# A nanobody against the strand face of a Prevotellaceae pilus protein

An isoleucine on one of the target's strands offers a branched, nonpolar side chain to both the framework and the loops of the starting nanobody. The target is a pilus formation protein N-terminal domain-containing protein from Prevotellaceae, and the sequence used may represent only one domain.

Target sequence: MKRMNLSKWTISLLCVCFISLTSCDKTDFDAKERQEMKRKESEKKKQEEEKKKQEEEKKKKEEEEKKKQEEEKKKQEEEKKKKEEEEKKRREEEERKKTQLILDPSTLTLSPIEAKNVYIKNGTAPYEVNALDKKIALITLHNDRNFFVVTGGYSGETEIVVTDKNKKTAKITVKVKGQKLSALKFSKASVGLSVGQMEKVNIQSGAYPYKASAEDNNIVKVDVSDATITIKALKIGTTVINVSDRDGRKGRISVTVTK

Starting nanobody, 119 residues: QVQLVESGGGMVQPGGSLRLSCAASGFTFGDSVMSWVRRAPGKGPEWVSLINTKSTQILYADSVKGRFTISRDNAKNTLYLQMNSLKPEDTALYYCARIDTDERGRTYWGQGTQVTVSS

The predicted pose of the binder on its target:
Amino acid sequence: MKRMNLSKWTISLLCVCFISLTSCDKTDFDAKERQEMKRKESEKKKQEEEKKKQEEEKKKKEEEEKKKQEEEKKKQEEEKKKKEEEEKKRREEEERKKTQLILDPSTLTLSPIEAKNVYIKNGTAPYEVNALDKKIALITLHNDRNFFVVTGGYSGETEIVVTDKNKKTAKITVKVKGQKLSALKFSKASVGLSVGQMEKVNIQSGAYPYKASAEDNNIVKVDVSDATITIKALKIGTTVINVSDRDGRKGRISVTVTK
Amino acid sequence: QVQLVESGGGMVQPGGSLRLSCAASGFTFGDSVMSWVRRAPGKGPEWVSLINTKSTQILYADSVKGRFTISRDNAKNTLYLQMNSLKPEDTALYYCARIDTDERGRTYWGQGTQVTVSS
Repeated sequence: MKRMNLSKWTISLLCVCFISLTSCDKTDFDAKERQEMKRKESEKKKQEEEKKKQEEEKKKKEEEEKKKQEEEKKKQEEEKKKKEEEEKKRREEEERKKTQLILDPSTLTLSPIEAKNVYIKNGTAPYEVNALDKKIALITLHNDRNFFVVTGGYSGETEIVVTDKNKKTAKITVKVKGQKLSALKFSKASVGLSVGQMEKVNIQSGAYPYKASAEDNNIVKVDVSDATITIKALKIGTTVINVSDRDGRKGRISVTVTK
Repeated sequence: QVQLVESGGGMVQPGGSLRLSCAASGFTFGDSVMSWVRRAPGKGPEWVSLINTKSTQILYADSVKGRFTISRDNAKNTLYLQMNSLKPEDTALYYCARIDTDERGRTYWGQGTQVTVSS
């Protein structure tokens, strides 16, 4: 403790006087040792720089490895999320198939006034059963037995929508066709006329309204009113009258016009 | 056994009226969809009208709409067809039809009643 506060100034004054007498001989001897120490210090500095460079390279490699591991972990997490999402979708699809409202049959073809059953599966009563076109399909619902009966009305096509208590829905397509589709019957299958004559042919089958047209309207003029075809002969030749009804039944009348 | 007996047919002049009746027995009338169907000479059957169990859905063929009225009295097990403004084209044998809307889906017919419209 006596060295720190009073000796700082006295040592400085004494060192200046002793250094100038001894440094001439020590400086020449110290120059060789100083050159060796400089060389050793330079080698030590080079080794320290190499060690620092190797540490920096190691840190860079570790950082790159950490980045690669983080990227791979992120990839694995993304793959795991994809697999979980796919499994969730598969489970949801399996549950939907088990709980899907099912109609048996899923399509239906009827004649007018014919009735057929449609059974409702995988649903919860009460049901709502509505035809989009109630003139084509009449519905009688049996909620307590999980089915409904479709009665055919007008010819055409419609959908029936079924909704259960839990708002699940299903649809059935219903087609009501006309009566047994046979060729239209006529009072005459062929007609012979002179130019300027008229003839009437009655349509004896099918459903109103009817359409009639000549294949060659230069030979005959054709009119249809109710179930009566009126044929007026215009020109010498042969042609055919094509007739159709509401339900798509077809028939043909051969016409020959002479002088 | 299912029985459907039509009555009320006859001869009328064009523009006249007739009322057909169908007495039903052998089934639960109130649980059936009912129909009138007609067959003109030389023609196939044509449905005329349909009525559901509660008279809340009624259909008519276009050829009779506005002229004919279908009705039912479930207490009397009877189906009716009021036919007004009759035309010669309405001449036919008129059948009462029962459409079974239980699990069988069968259609049953009566023997028919003749309606003739001519001057």

Numbering is sequential along each chain and follows no antibody scheme. The isoleucine, target Ile113, meets binder Trp47, Leu50, Ile99 and Trp109. Each trial applies one or two swaps to the best design so far, called the parent sequence. Every structure, like every gain, loss or tie, is computed rather than measured.

## CDR2 and the neighbouring CDR1

The first trial makes Leu59→Gln in CDR2, and the variant is predicted to bind far worse than the parent sequence. Leu59 rests against target Lys135 and Leu138, whereas the glutamine variant cannot be placed reliably. A polar amide probably makes a poor partner for a leucine and the hydrocarbon stem of a lysine. Leu59 stays.

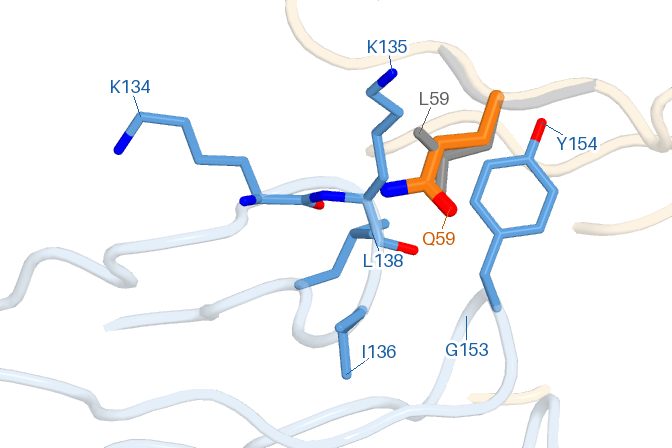
Leu59→Gln, laid onto the earlier pose near target Lys135, Leu138 and Tyr154, with the old side chain gray, the new one orange and target residues blue. Only one of the repeated predictions is pictured each time, with dashes for its possible hydrogen bonds; the description keeps to bonds found in a majority of the models.

Following Thr53→Gln, also in CDR2, the nanobody is expected to bind more strongly. The threonine has no lasting partner, while the glutamine hydrogen-bonds to target Thr140, presumably because its longer side chain spans the gap. Gln53 enters the parent sequence.

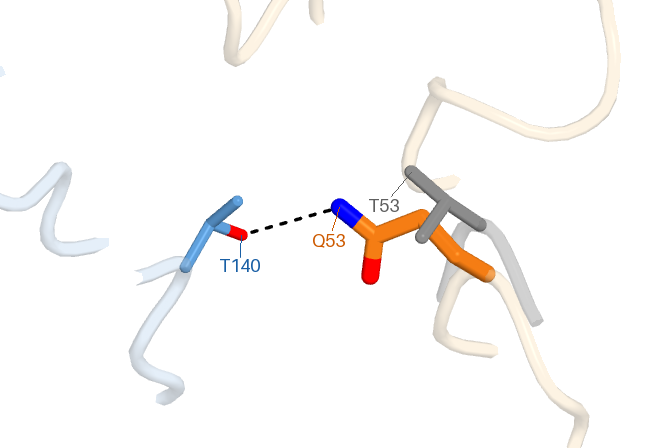
Thr53→Gln beside target Thr140.

For Ser35→Met in CDR1 with Asp102→Ala in CDR3, the computed outcome is far worse. Serine only grazes target Ile113, whereas methionine presses on Ile113 and Thr151. Alanine gives up the salt bridge to target Arg145. The binder shifts, and its Trp47 leaves target Pro112, Ile113 and Tyr154 for Leu138. Added bulk may displace the framework, but neither swap is isolated, and neither is kept.

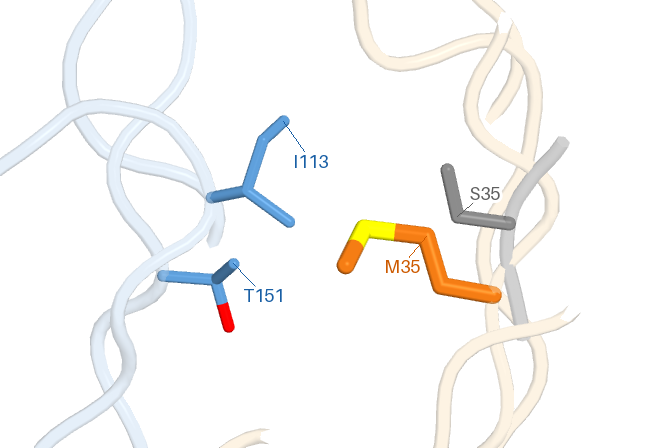
Ser35→Met with target Ile113 and Thr151.

## The CDR3 edge and the surface around Ile113

If Glu103→Tyr and Arg104→Lys are made in CDR3, predicted binding stays about level. Position 103 keeps its backbone hydrogen bond to target Asn117, an interaction that needs no particular side chain. Lys104, like the arginine, merely brushes Asn117, and also skims target Ala115. The parent sequence is retained.

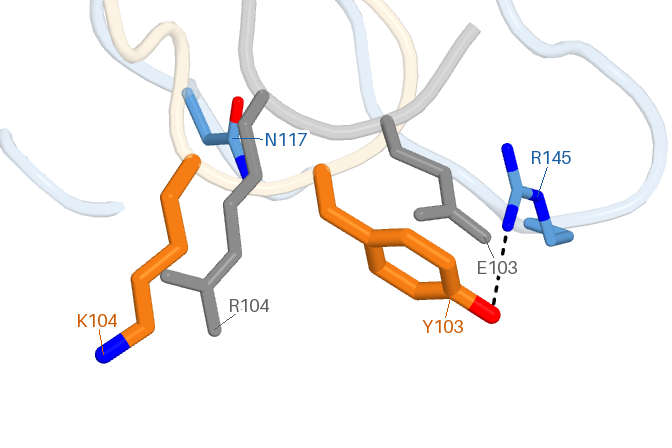
Glu103→Tyr and Arg104→Lys with target Asn117 and Arg145.

Against the parent sequence, Leu50→Tyr in CDR2 with Arg104→Asp is modelled to bind far worse. Leu50 lies against target Ile113 and Leu138, while Arg104 makes only glancing contact with Asn117. The variant has no dependable placement. Tyrosine may be too large for the leucine's space, although the charge reversal could also contribute. Both swaps are dropped.

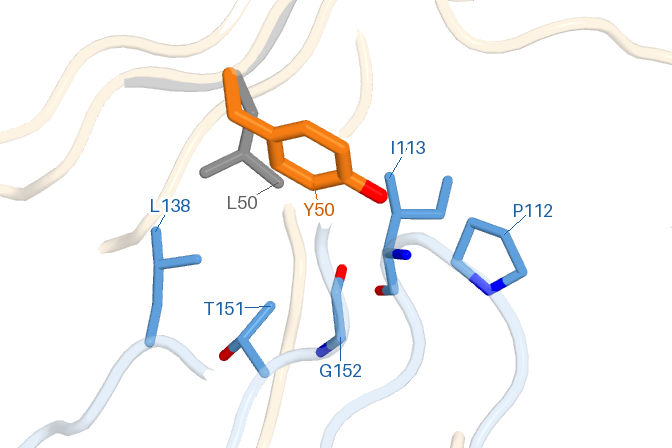
Leu50→Tyr, laid onto the earlier pose, among target Ile113, Leu138 and Thr151.

After Val33→Asn and Ser35→Asn in CDR1, the nanobody is predicted to bind much more weakly. Val33 lightly touches target Thr140 and Thr151, and Ser35 lies just within reach of Ile113. With both asparagines, no convincing complex forms. Such faint original contacts do little to explain the loss, and the pair is discarded.

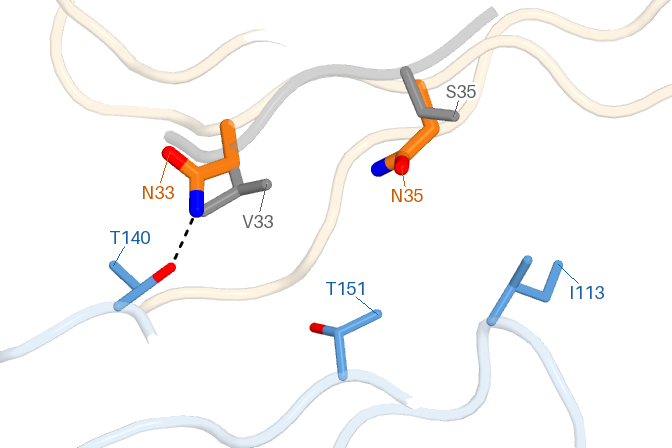
Val33→Asn and Ser35→Asn near target Ile113, Thr140 and Thr151.

Pairing Val33→Asn with Thr107→Glu in CDR3 gives a worse prediction than the parent sequence. Asn33 turns a light contact into a hydrogen bond with target Thr151. Glu107 grazes target Ile113, as threonine does, but also approaches the like-charged Glu114. The pose shifts, separating binder Leu50 from Ile113 and binder Gln53 from Thr140. The new bond apparently fails to repay these changes, and neither swap is retained.

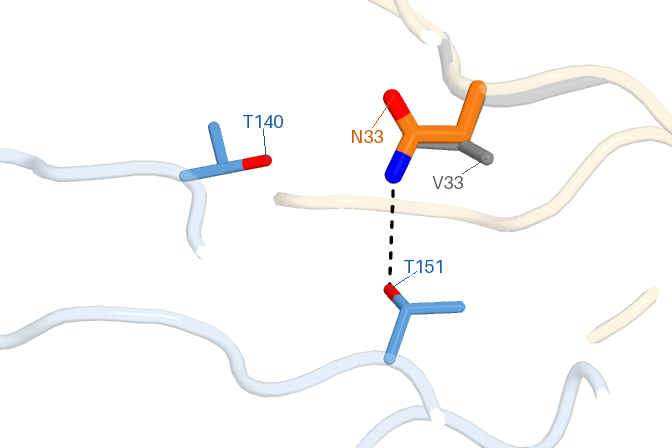
Val33→Asn with target Thr140 and Thr151, the old binder laid onto the new pose.

When Leu50→Tyr is made with Gln57→Glu, expected binding falls steeply. Both original CDR2 residues lean on target Leu138, and Leu50 also meets Ile113. The variant's position is uncertain. Extra bulk or a charge beside this nonpolar patch could each be responsible, and the parent sequence stands.

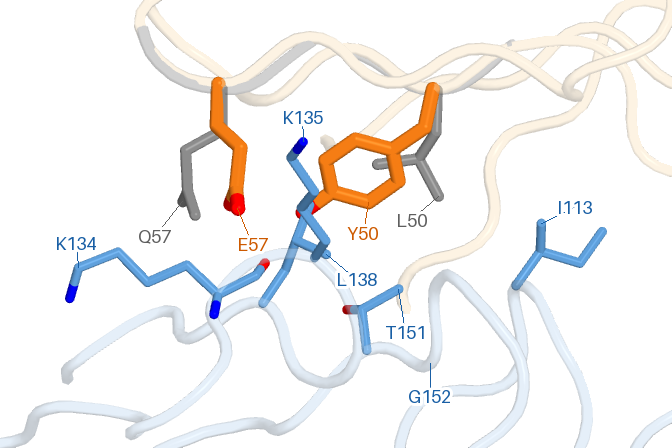
Leu50→Tyr and Gln57→Glu, laid onto the earlier pose, near target Ile113, Lys135 and Leu138.

## CDR3 along the target's strands

Relative to the parent sequence, Leu50→Tyr with Thr101→Ile is predicted to bind far worse. Binder Thr101 sits against target Thr140 and Val149 and makes a backbone hydrogen bond to His142. The variant yields no trustworthy pose and is set aside. Because the leucine facing target Ile113 changes too, this says little about isoleucine at 101.

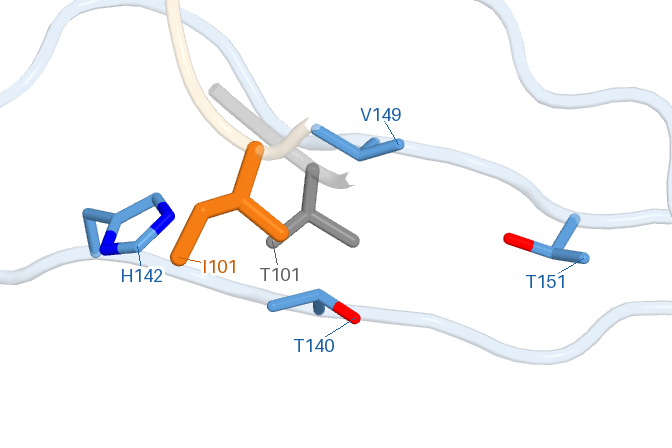
Thr101→Ile with target Thr140, His142, Val149 and Thr151.

Following Asp102→Thr, the modelled nanobody binds about as strongly as before. The salt bridge to target Arg145 gives way to light contacts with Asn117, His142, Phe147 and Val149, while binder Glu103 settles against target Tyr119. The charge pair therefore seems replaceable, perhaps because water competes for both partners. The parent sequence is unchanged.

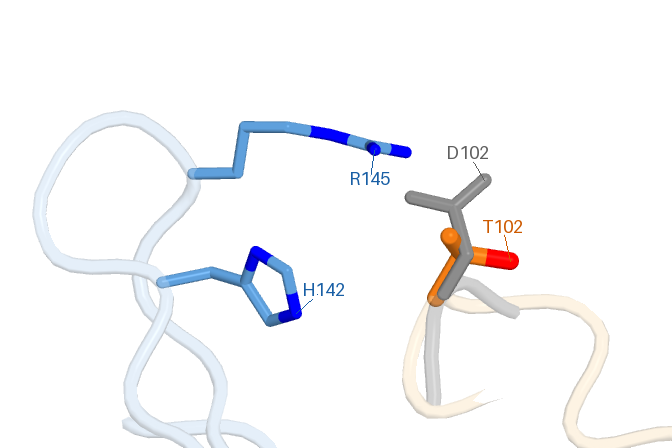
Asp102→Thr beside target His142 and Arg145.

For Val33→Thr with Thr101→Tyr, the predicted result is far worse. Thr33 gains a hydrogen bond to target Thr140, but Tyr101 abandons Thr140, His142 and Val149 for Ala115, Lys116 and Asn117. The binder moves, and CDR3 loses its salt bridge to Arg145 and its backbone bond to Asn117. The ring plausibly cannot fit where threonine sits, though Thr33 may share the blame. Neither swap is kept.

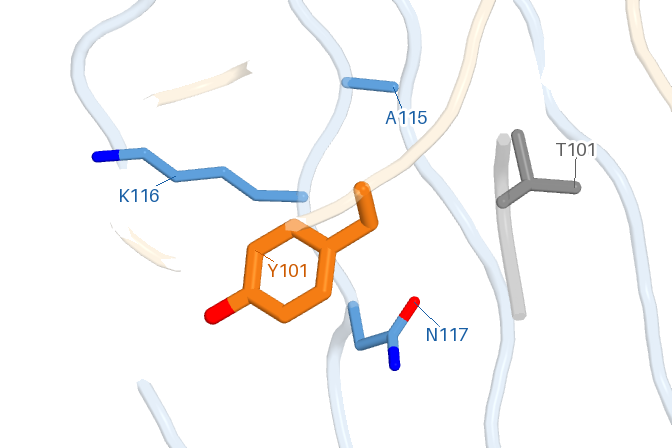
Thr101→Tyr with target Ala115, Lys116 and Asn117, the old binder laid onto the new pose.

If Asp102→Val and Gly105→Pro are made together, computed binding goes up. Valine trades the salt bridge for slight contact with target Phe147 and Val149. Where glycine hardly reaches target Ala115, proline nestles against Ala115, Lys116 and Val149, and its ring may also stiffen the loop. Elsewhere, binder Val33 gains target Leu138 and framework Val37 gains Ile113, although Gln53 loses its hydrogen bond. The credit cannot be divided, and both swaps join the parent sequence.

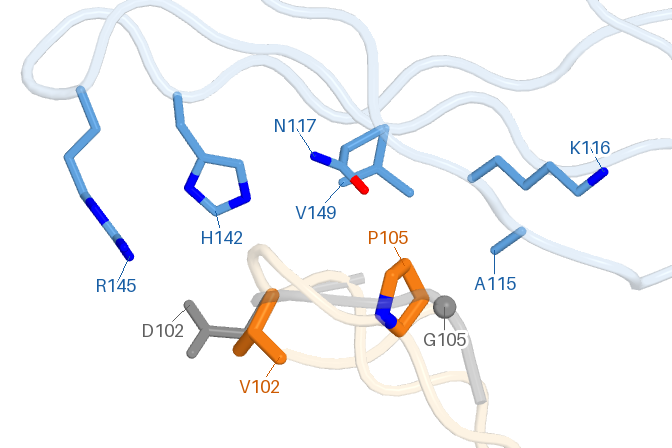
Gly105→Pro and Asp102→Val with target Ala115, Lys116, Arg145 and Val149.

## The Ile113 and Val149 patches

Compared with this parent sequence, Leu50→Tyr alone is predicted to bind far worse. Leucine now fits against target Ile113 and Thr151, whereas tyrosine holds no stable contact, and binder Val33 and Asn52 lose target Leu138. This swap is thus sufficient for a large loss, probably because a long, rigid ring with a polar tip cannot use the leucine's space. Leu50 stays.

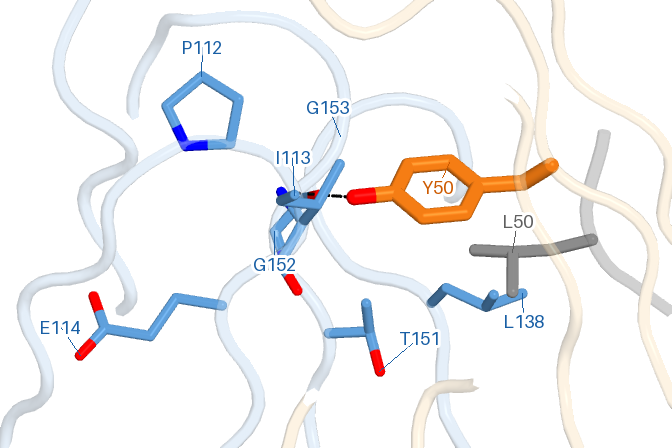
Leu50→Tyr among target Pro112, Ile113, Leu138 and Thr151.

After Leu50→Tyr with Thr107→Ile, the nanobody is expected to bind much more weakly. In the parent sequence, Thr107 only skims target Ile113, against which Leu50 sits firmly. The variant finds no reliable orientation, so a more hydrophobic residue at 107 evidently does not offset the tyrosine. Both swaps are discarded.

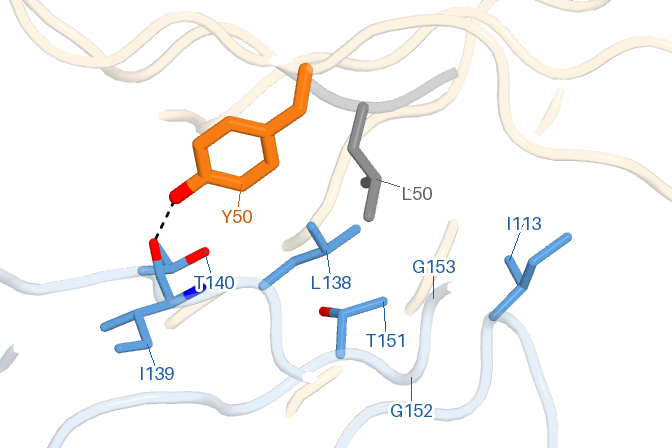
Leu50→Tyr with target Ile113, Leu138, Thr140 and Thr151.

For Thr101→Val, the prediction is better than for the parent sequence. Valine preserves the contacts with target Thr140 and Val149 and the backbone bond to His142. It has nearly threonine's shape, with a methyl replacing the hydroxyl, which probably suits this partly nonpolar surface. Nearby, binder Val102 gains a backbone hydrogen bond to target Arg145, Pro105 exchanges target Val149 for Asn117, and Glu103 releases target Tyr119. Val101 is carried forward.

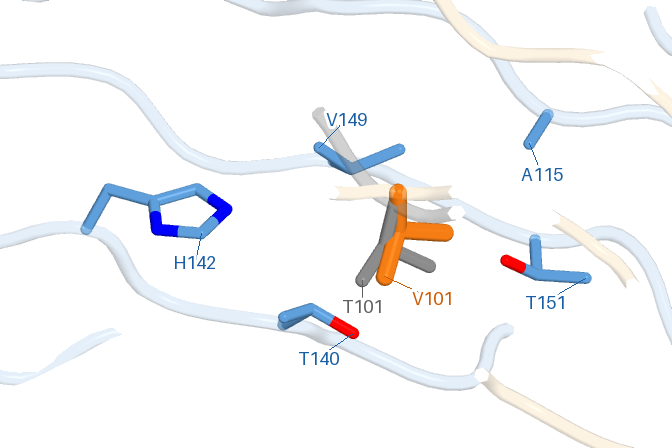
Thr101→Val with target Thr140, His142 and Val149.

When Leu50→Tyr is combined with Val102→Ser, modelled binding drops sharply. Tyr50 meets target Leu138 in place of Ile113 and Thr151. Ser102 loses the backbone bond to target Arg145 and only brushes His142, Phe147 and Val149. The pose shifts, taking binder Trp47 off target Pro112. Tyrosine alone could account for the loss, leaving serine's effect unknown, and neither is retained.

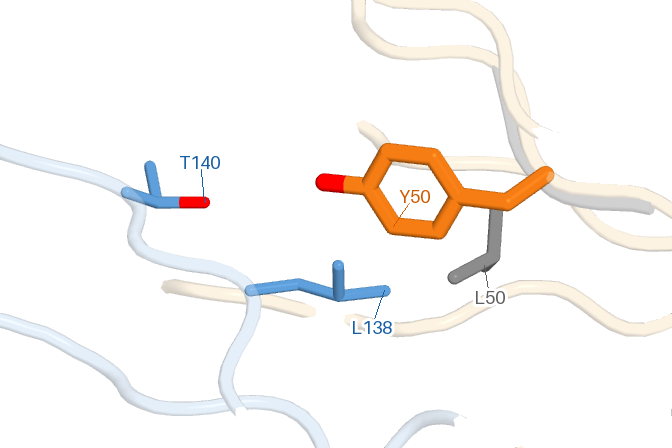
Leu50→Tyr with target Leu138 and Thr140, the old binder laid onto the new pose.

Against the parent sequence, Val101→Ala is predicted to bind worse. Alanine keeps the same target partners, Thr140, Val149 and His142, but binder Val102 loses its bond to Arg145 and Pro105 leaves Asn117. A lone methyl probably fills the space less well and gives the loop less support. Val101 remains.

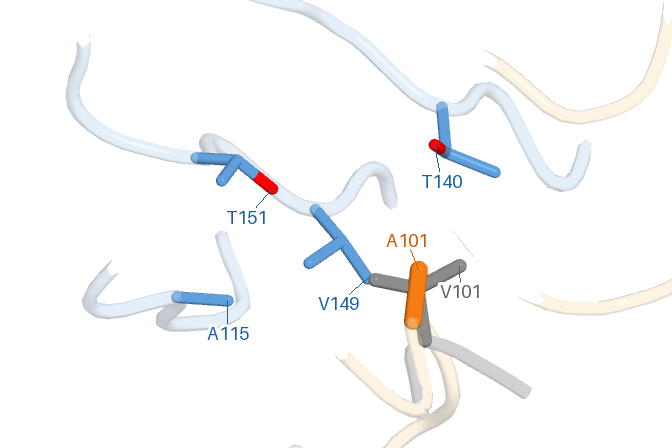
Val101→Ala with target Ala115, Thr140, Val149 and Thr151.

## The interface as a whole

The best design of the series carries Thr53→Gln, Thr101→Val, Asp102→Val and Gly105→Pro. It is predicted to bind far better than the start, and its interface is modelled with confidence.

Final sequence: QVQLVESGGGMVQPGGSLRLSCAASGFTFGDSVMSWVRRAPGKGPEWVSLINQKSTQILYADSVKGRFTISRDNAKNTLYLQMNSLKPEDTALYYCARIDVVERPRTYWGQGTQVTVSS

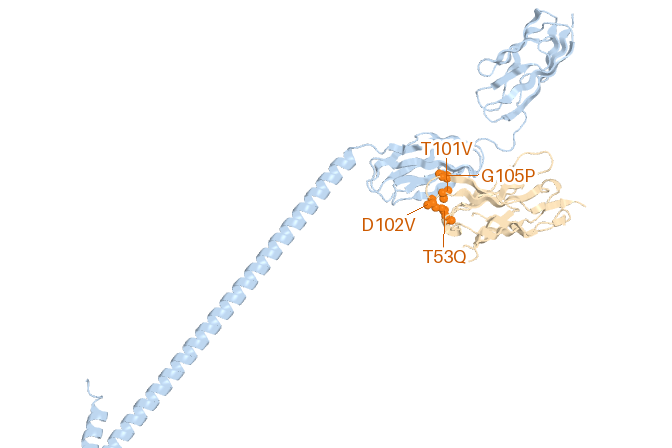
The final complex, with the target pale blue, the binder pale orange and side chains that differ from the start as orange spheres.

The predictions favor a binder that surrounds target Ile113 with hydrophobic side chains, here Val37, Trp47, Leu50 and Trp109, and covers target Leu138 with Val33, Asn52, Gln57 and Leu59. Leucine is strongly preferred over tyrosine at binder position 50 and over glutamine at 59. Glutamine is favored over threonine at 53, although its hydrogen bond does not persist in the final complex.

In CDR3, the predictions favor a compact, branched, nonpolar residue at 101, facing target Thr140 and Val149, where valine outranks both threonine and alanine. Val102 and Pro105 are favored as a pair. The loop's hydrogen bonds to target Asn117, His142 and Arg145 run through its backbone, and negative charge at 102 or 103 appears dispensable.

The clearest swaps to avoid are Leu50→Tyr and Leu59→Gln. Polar residues at 33, larger ones at 35 and an aromatic ring at 101 are also suspect, though they appear only in paired swaps. Across the series, a new local contact brings no predicted benefit when the binder as a whole shifts out of its pose.